The binder covered a stretch of beta sheet on N-acetylglutamate synthase, where exposed aromatic and aliphatic side chains lay among charged ones. Both the structures and the outcomes described here were computed, so they are plausible predictions that have not been checked by experiment.

Target sequence: MGSQQVSYDGRTFRSASNTENGEVSSATVFHYHQDGKIVWAEYGGGSIARGFLIATVQTDKDNKHTLDARYEHVNVAGELMTGRCRSTPEILEDGRIRLHEDWQWTSGDGSSGQSIVEEEKK

Starting binder sequence: MTLEEFNAAMERISREFLRKWRRNVYKLPGLSEEEKEALIAEMARGKGQMERNIKALYAAQLAAQ

This is the structural model for those sequences.
Amino acid sequence: MGSQQVSYDGRTFRSASNTENGEVSSATVFHYHQDGKIVWAEYGGGSIARGFLIATVQTDKDNKHTLDARYEHVNVAGELMTGRCRSTPEILEDGRIRLHEDWQWTSGDGSSGQSIVEEEKK
Amino acid sequence: MTLEEFNAAMERISREFLRKWRRNVYKLPGLSEEEKEALIAEMARGKGQMERNIKALYAAQLAAQ
């Protein structure tokens, strides 16, 4: 399976959709990096002042690559928010990556949500 | 990637997050020095939890093949 032919390194993403209980919006920009099985990103914008995520690349029994991530950010209200996220990549016709994300707060009320994060067109 | 290589790289990445975080917290308006240091301490604790969780995930992945 050629599932590790895609690198996140140097790619920039923006949120395309998010459930109402999330803080990531279309104003939030993610700068992704990768070194082997480690993927990480810095993000900010909208209601988020500064954020970081770190993930490991997983390959399931169907040879699909997913990212298991932990994230932490401060929002513009000065609150520290934490969570976990599983991202499933979809490769678009033009080679850009779209991430289907299932996330859950590990701070606050512990609620869950879903989002779509899509690579910016250059 | 061996577990030792993974853990070392992850620790380097996490230290850089904390360094950048400190700079950004000191730019926030309306917080005292004490409030800024408390926020940085909370972020450092969160970083430790993230490190432990990600290391455990990779270790489990290696054990499962």

The starting binder laid two helices across this sheet. From the first, F6, M10, I13, F17 and W21 covered a strip running from target K37 and I38 to F52 and V74, while binder K20 formed a salt bridge with target E42. From the second, M50, N53 and I54 gathered around target R70, and binder E42 and M43 rested on target L80. Each mutant was compared with the reference, meaning the best design up to that point, which at first was the starting binder.

## Mutant 1: M43->N/M50->Y

M43->N/M50->Y in the binder was expected to lower affinity for the target sharply. In the reference's second helix, M43 lay against target E72 and L80, and M50 against target I54, R70 and Y71. The mutant could not be placed reliably on the target, so its contacts were unknown. Asparagine may have been too polar or tyrosine too bulky, but their effects could not be separated.

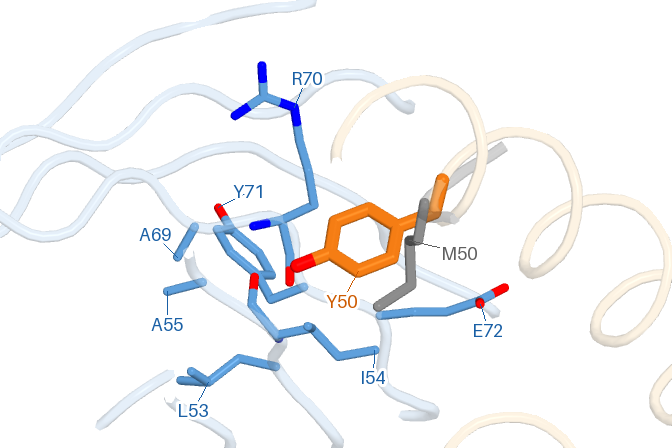
Binder M50->Y laid onto the earlier design's pose, with the old side chain gray, the new one orange and target residues, including I54, R70 and Y71, blue. In every panel, a dashed line is a polar contact in that particular model; only those that persist from model to model count as bonds in the text.

## Mutant 2: K47->L

When K47->L was modeled, the stability of the complex was essentially unaffected. This second-helix position kept its hydrogen bond to target E72, which used the binder's backbone and did not need lysine. Leucine added a nonpolar contact with target F52, and binder M10 reached target I38, but these gains were not enough to displace the reference.

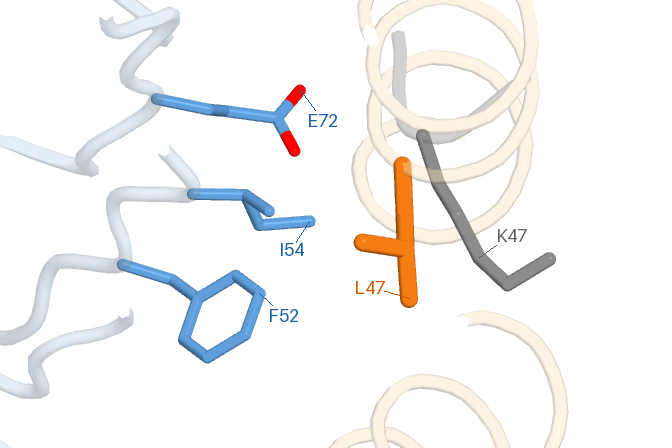
Binder K47->L beside target F52, I54 and E72.

## Mutant 3: I13->R

With I13->R included, the binder was predicted to underperform the reference. In the first helix, isoleucine had covered target I38 and W40. Arginine stayed against W40 and formed a salt bridge with target D35, but lost I38. An exposed ion pair, competing with water, probably could not repay that nonpolar packing, even with a new contact between binder L39 and target V74.

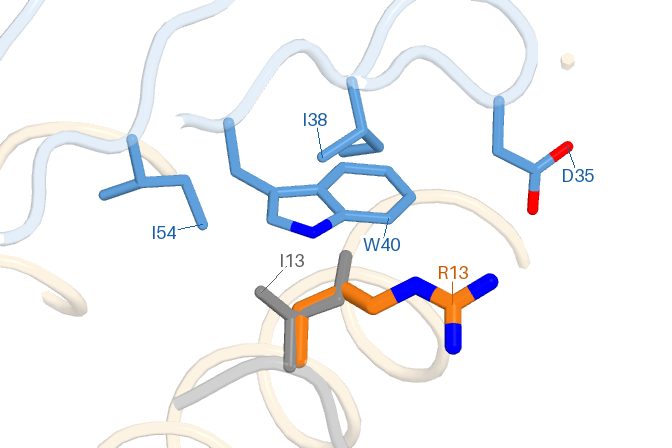
Binder I13->R with target D35, I38, W40 and I54.

## Mutant 4: F6->D/M50->W

F6->D/M50->W greatly weakened predicted binding. Binder F6 had rested on target K37, I38 and T56, and binder M50 on target I54, R70 and Y71. No dependable arrangement of the mutant complex emerged. Aspartate put a charge where an aromatic ring had been, and tryptophan may have crowded the sheet; either or both could have been responsible.

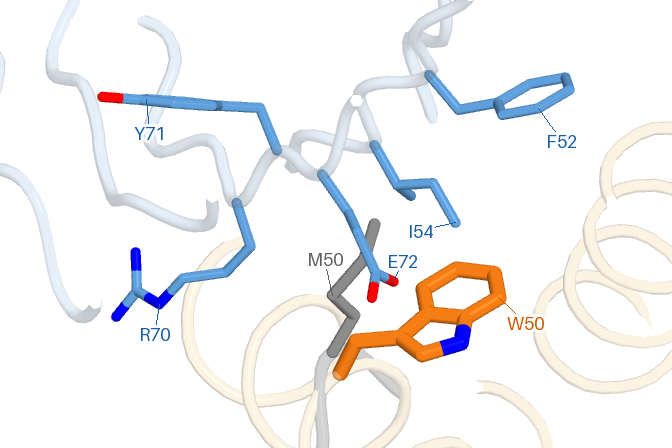
Binder M50->W laid onto the earlier design's pose, near target F52, I54, R70 and Y71.

## Mutant 5: G46->S

G46->S in the binder was expected to leave affinity about where it was. Glycine in the second helix had only grazed target E72, whereas serine formed a hydrogen bond with it. Meanwhile, binder W21 lost target V74 and binder M50 lost target I54. The polar gain and the packing losses may have cancelled, and serine was not kept.

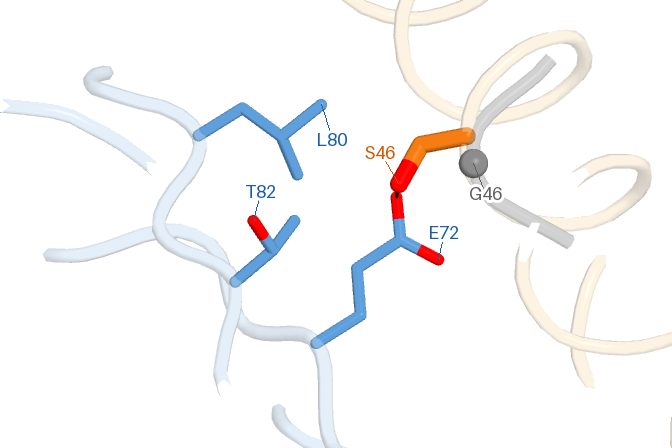
Binder G46->S near target E72, L80 and T82.

## Mutant 6: N24->A/K47->L

When N24->A/K47->L was modeled, the complex was stabilized, and this mutant became the reference. Alanine in the first helix lay against target R50, as asparagine had. Leucine again reached target F52 and kept the backbone hydrogen bond to target E72. Binder M10 gained target I38 and binder Q61 gained a hydrogen bond to target T56, while binder W21 lost target V74.

Since K47->L alone had made little difference, the benefit probably came from alanine or from the pairing. Alanine favors a helix more than asparagine does, which could help without changing its contact.

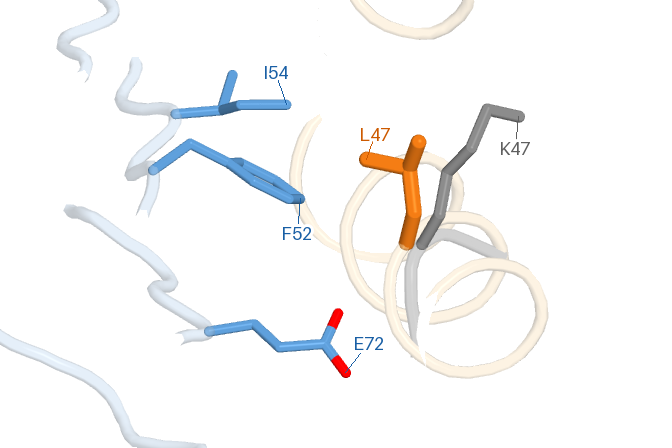
Binder K47->L against target F52, I54 and E72.

## Mutant 7: I13->K/F17->M

A binder carrying I13->K/F17->M was predicted to fall short of the reference. Lysine kept target W40 but gave up target I38. A helical turn away, phenylalanine had spanned target W40, E42, F52 and I54, of which methionine retained only E42 and F52. Binder R12 also lost a salt bridge with target D35. Both substitutions thinned the cover over the nonpolar strip, a likely cause of the decline.

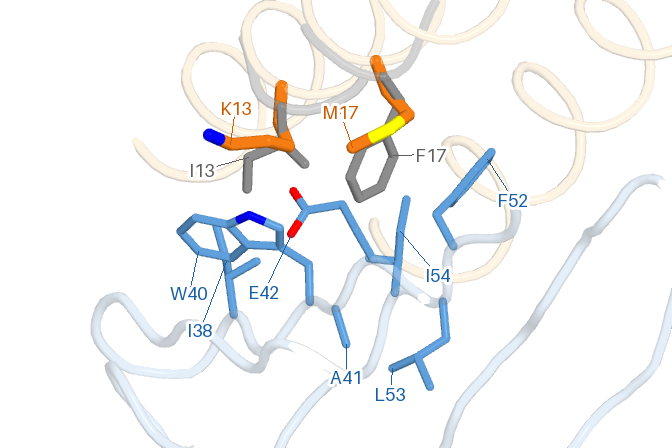
Binder I13->K/F17->M over target I38, W40, E42, F52 and I54.

## Mutant 8: I13->V/E42->D

I13->V/E42->D had no appreciable effect on computed binding, and the reference stayed. Both side chains became shorter: valine held target W40 but not I38, and aspartate only skimmed target L80, where glutamate had rested. Binder W21 picked up target H73. Losing I38 was tolerable here, which suggested that the charge of arginine and lysine at binder position 13 had been part of their cost.

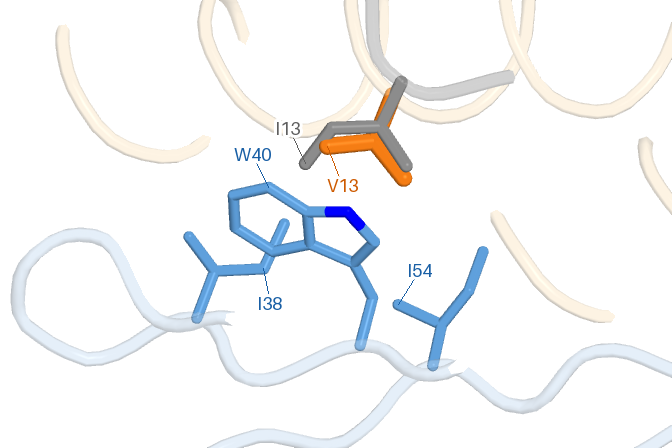
Binder I13->V beside target I38, W40 and I54.

## Mutant 9: A9->L/L28->G

A9->L/L28->G in the binder was expected to reduce affinity severely. The new leucine in the first helix pressed on target D35 and I38, which alanine had hardly reached. Binder L28, in the loop between the helices, had brushed target A49, V74, N75 and G78, while glycine made no lasting contact. Binder M1, M10 and F17 lost target D35, I38 and W40, respectively, although binder W21 regained target V74.

Added bulk at position 9 may have shifted the helix, or glycine may have loosened the loop. The contacts did not settle which.

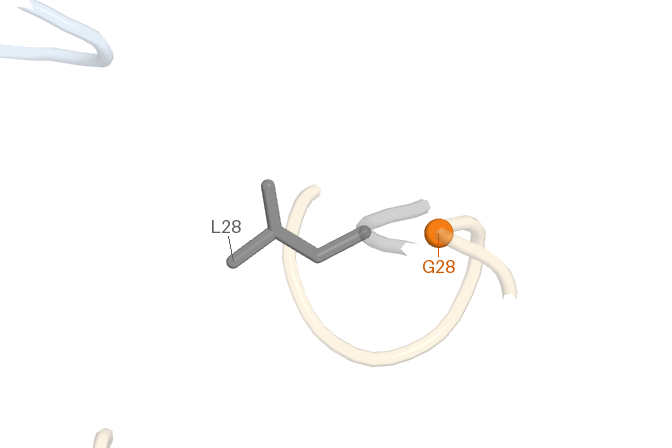
Binder L28->G, with the old binder laid onto the new pose and no target residue near enough to draw.

## Mutant 10: Q61->S

When Q61->S was modeled, the complex was about as stable as before, and the substitution was not kept. Near the end of the second helix, glutamine had hydrogen-bonded to target T56 and the backbone of V57 while lying against Q58. Serine barely reached Q58, and binder I54 gained target A69. Hydrogen bonds at the rim may have been worth little because water could replace them.

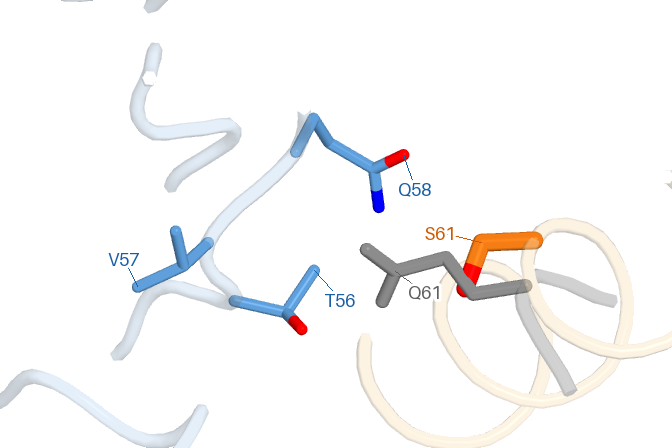
Binder Q61->S alongside target T56, V57 and Q58.

## Mutant 11: W21->E

With W21->E included, the binder was predicted to track the reference closely. Tryptophan in the first helix had contacted target R50, F52 and E72. Glutamate still touched F52 but brought its negative charge near that of E72, and binder Q61 lost its hydrogen bond to target T56. Tolerance of so drastic a change suggested that the large ring offered little net benefit. The reference was retained.

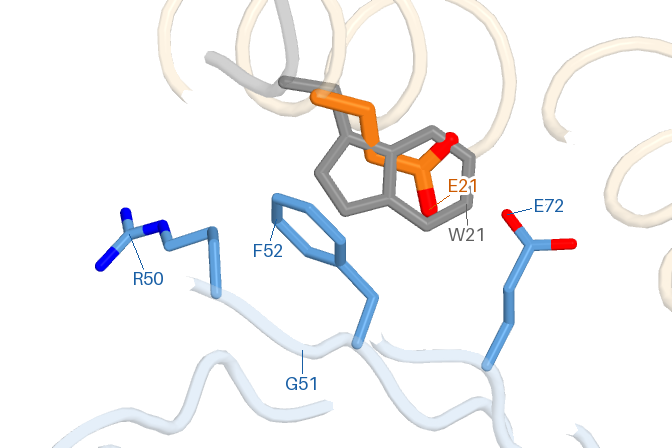
Binder W21->E near target R50, G51, F52 and E72.

## Mutant 12: F6->E/E42->S

F6->E/E42->S weakened modeled binding by a wide margin. In the reference, binder F6 sat on target K37 and I38, and binder E42 on target L80. The mutant's placement was too uncertain to assign contacts. As in mutant 4, an acidic residue at position 6 accompanied a large loss, pointing toward the missing phenylalanine, though serine may have contributed.

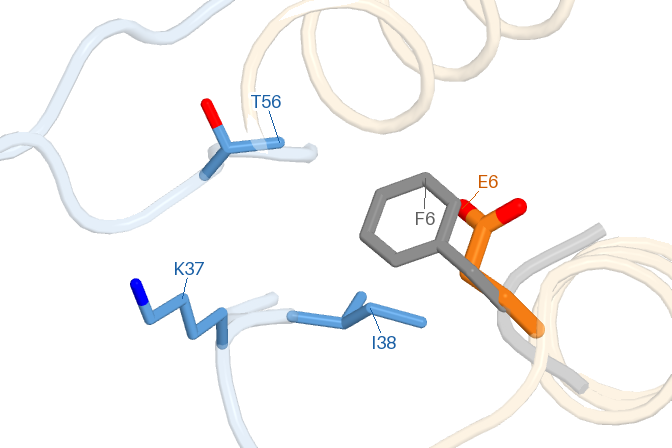
Binder F6->E with target K37, I38 and T56.

## Mutant 13: M10->A

M10->A in the binder was expected to raise affinity, and it was carried into the reference. Methionine in the first helix had lain on target I38 and I54, which alanine scarcely touched. Other residues closed in: binder A9 met target I38, binder I13 met target I54, and binder I54 met target T56. Binder M1, M50 and I54 lost target D35, E72 and R70, respectively. Removing a long side chain may have let the helices settle more comfortably on the sheet.

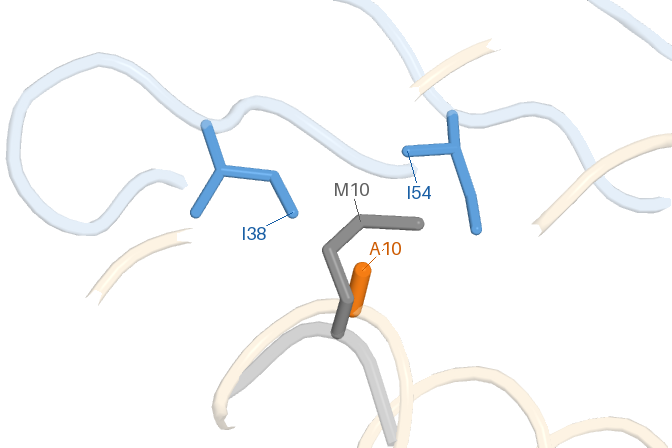
Binder M10->A facing target I38 and I54.

## Mutant 14: M50->I/N53->E

When M50->I/N53->E was modeled, the complex gained stability, and both substitutions joined the reference. Isoleucine kept methionine's contacts with target I54, R70 and Y71 and added target F52. Glutamate stayed against target R70 and formed a salt bridge that neutral asparagine could not. Binder M1 and I54 also recovered target D35 and R70, respectively. Compact nonpolar packing and a complementary charge were both plausible benefits, but neither was tested alone.

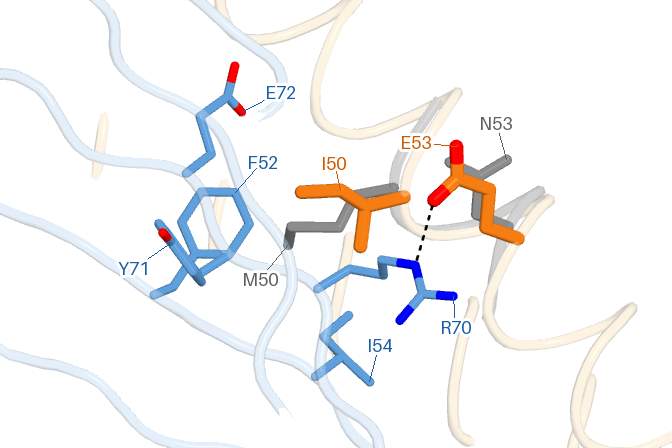
Binder M50->I/N53->E over target F52, I54, R70, Y71 and E72.

## Mutant 15: M43->I/E53->Y

With M43->I/E53->Y in place, the binder was predicted to bind less well than the reference. Isoleucine preserved the contact with target L80. Tyrosine lay against target R70 but could not form the salt bridge, and binder L47 lost its backbone hydrogen bond to target E72. The result fitted a useful role for negative charge at position 53, without excluding a cost from isoleucine.

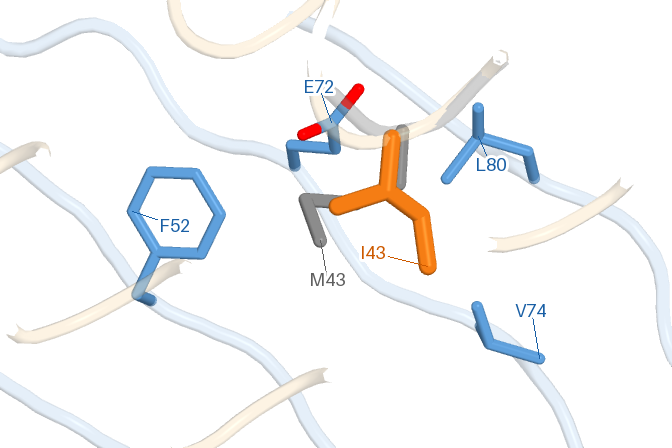
Binder M43->I among target F52, E72, V74 and L80.

## Mutant 16: I54->V

I54->V made little difference to predicted binding and was not adopted. The binder's isoleucine had reached from the second helix to target I54, A55, T56 and R70, whereas valine held only target I54. Binder Q61 also lost its hydrogen bond to target T56. The surviving nonpolar contact may have been the one that mattered most.

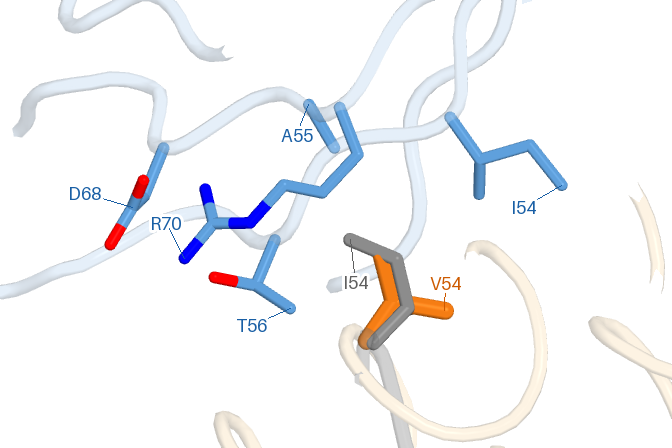
Binder I54->V opposite target I54, A55, T56 and R70.

## Mutant 17: W21->G

W21->G in the binder was expected to increase affinity, and this mutant became the reference. Tryptophan had spread over target R50, G51, F52, E72, H73, V74 and L80, while glycine only grazed F52. Binder L39 gained target G78 and binder M43 gained target V74. The salt bridge from binder R12 to target D35 disappeared, as did the backbone hydrogen bond from binder L47 to target E72.

The contacts alone did not explain the gain, and glycine usually destabilizes a helix. Perhaps the ring had obstructed the second helix, a cost that glutamate in mutant 11 would have traded for charge repulsion.

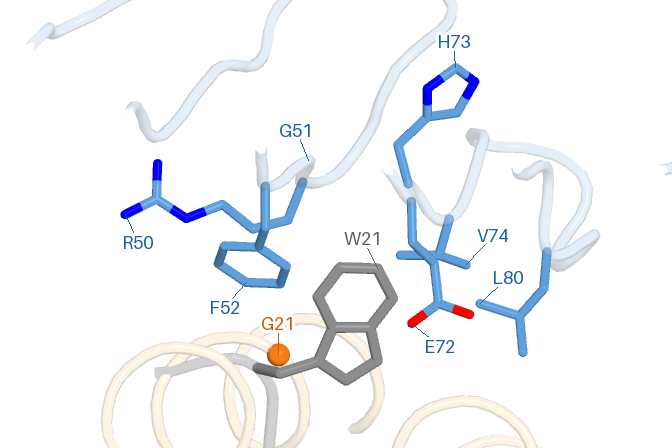
Binder W21->G with target R50, F52, E72, V74 and L80.

## Mutant 18: F6->K

When F6->K was modeled, the complex was strongly destabilized, and the reference stood. Lysine formed a salt bridge with target D35 but abandoned phenylalanine's packing on target K37, I38 and T56. Binder M1 also came away from target D35, G36 and K37. This single substitution isolated the importance of F6, whose ring probably anchored the binder's amino-terminal end.

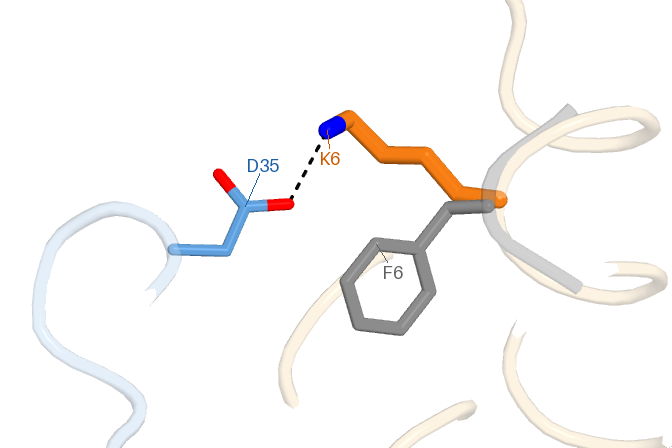
Binder F6->K near target D35, with the old binder laid onto the new pose.

## What this target wants from a binder

The best design overall was mutant 17, which carried M10->A/W21->G/N24->A/K47->L/M50->I/N53->E. It ranked far above the starting binder, and its interface was predicted with confidence.

Final binder sequence: MTLEEFNAAAERISREFLRKGRRAVYKLPGLSEEEKEALIAEMARGLGQIEREIKALYAAQLAAQ

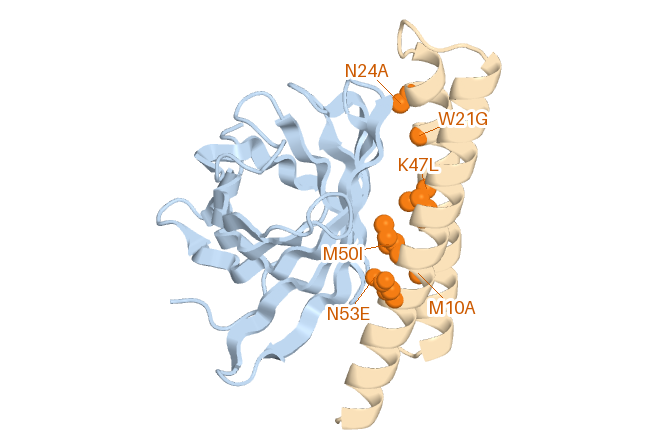
The whole final complex, with the target pale blue, the binder pale orange and side chains that differ from the start as orange spheres.

On the first helix, the predictions favored nonpolar cover for the sheet: phenylalanine at binder position 6 over target K37, I38 and T56, isoleucine or valine at 13 against target W40, and probably phenylalanine at 17 across target W40, F52 and I54. Beside these they favored small residues, with alanine at 10, glycine at 21 and, alongside leucine at 47, alanine at 24.

On the second helix, they favored isoleucine at binder position 50, against target I54 and Y71, together with glutamate at 53 to pair with target R70. Binder positions 54 and 61 tolerated shorter side chains.

The predictions argued against charge at binder positions 6 and 13, even where it brought a salt bridge with target D35. Large aromatics at 50, and leucine at 9 combined with glycine at 28, also fared badly, though only in double mutants that left the cause uncertain.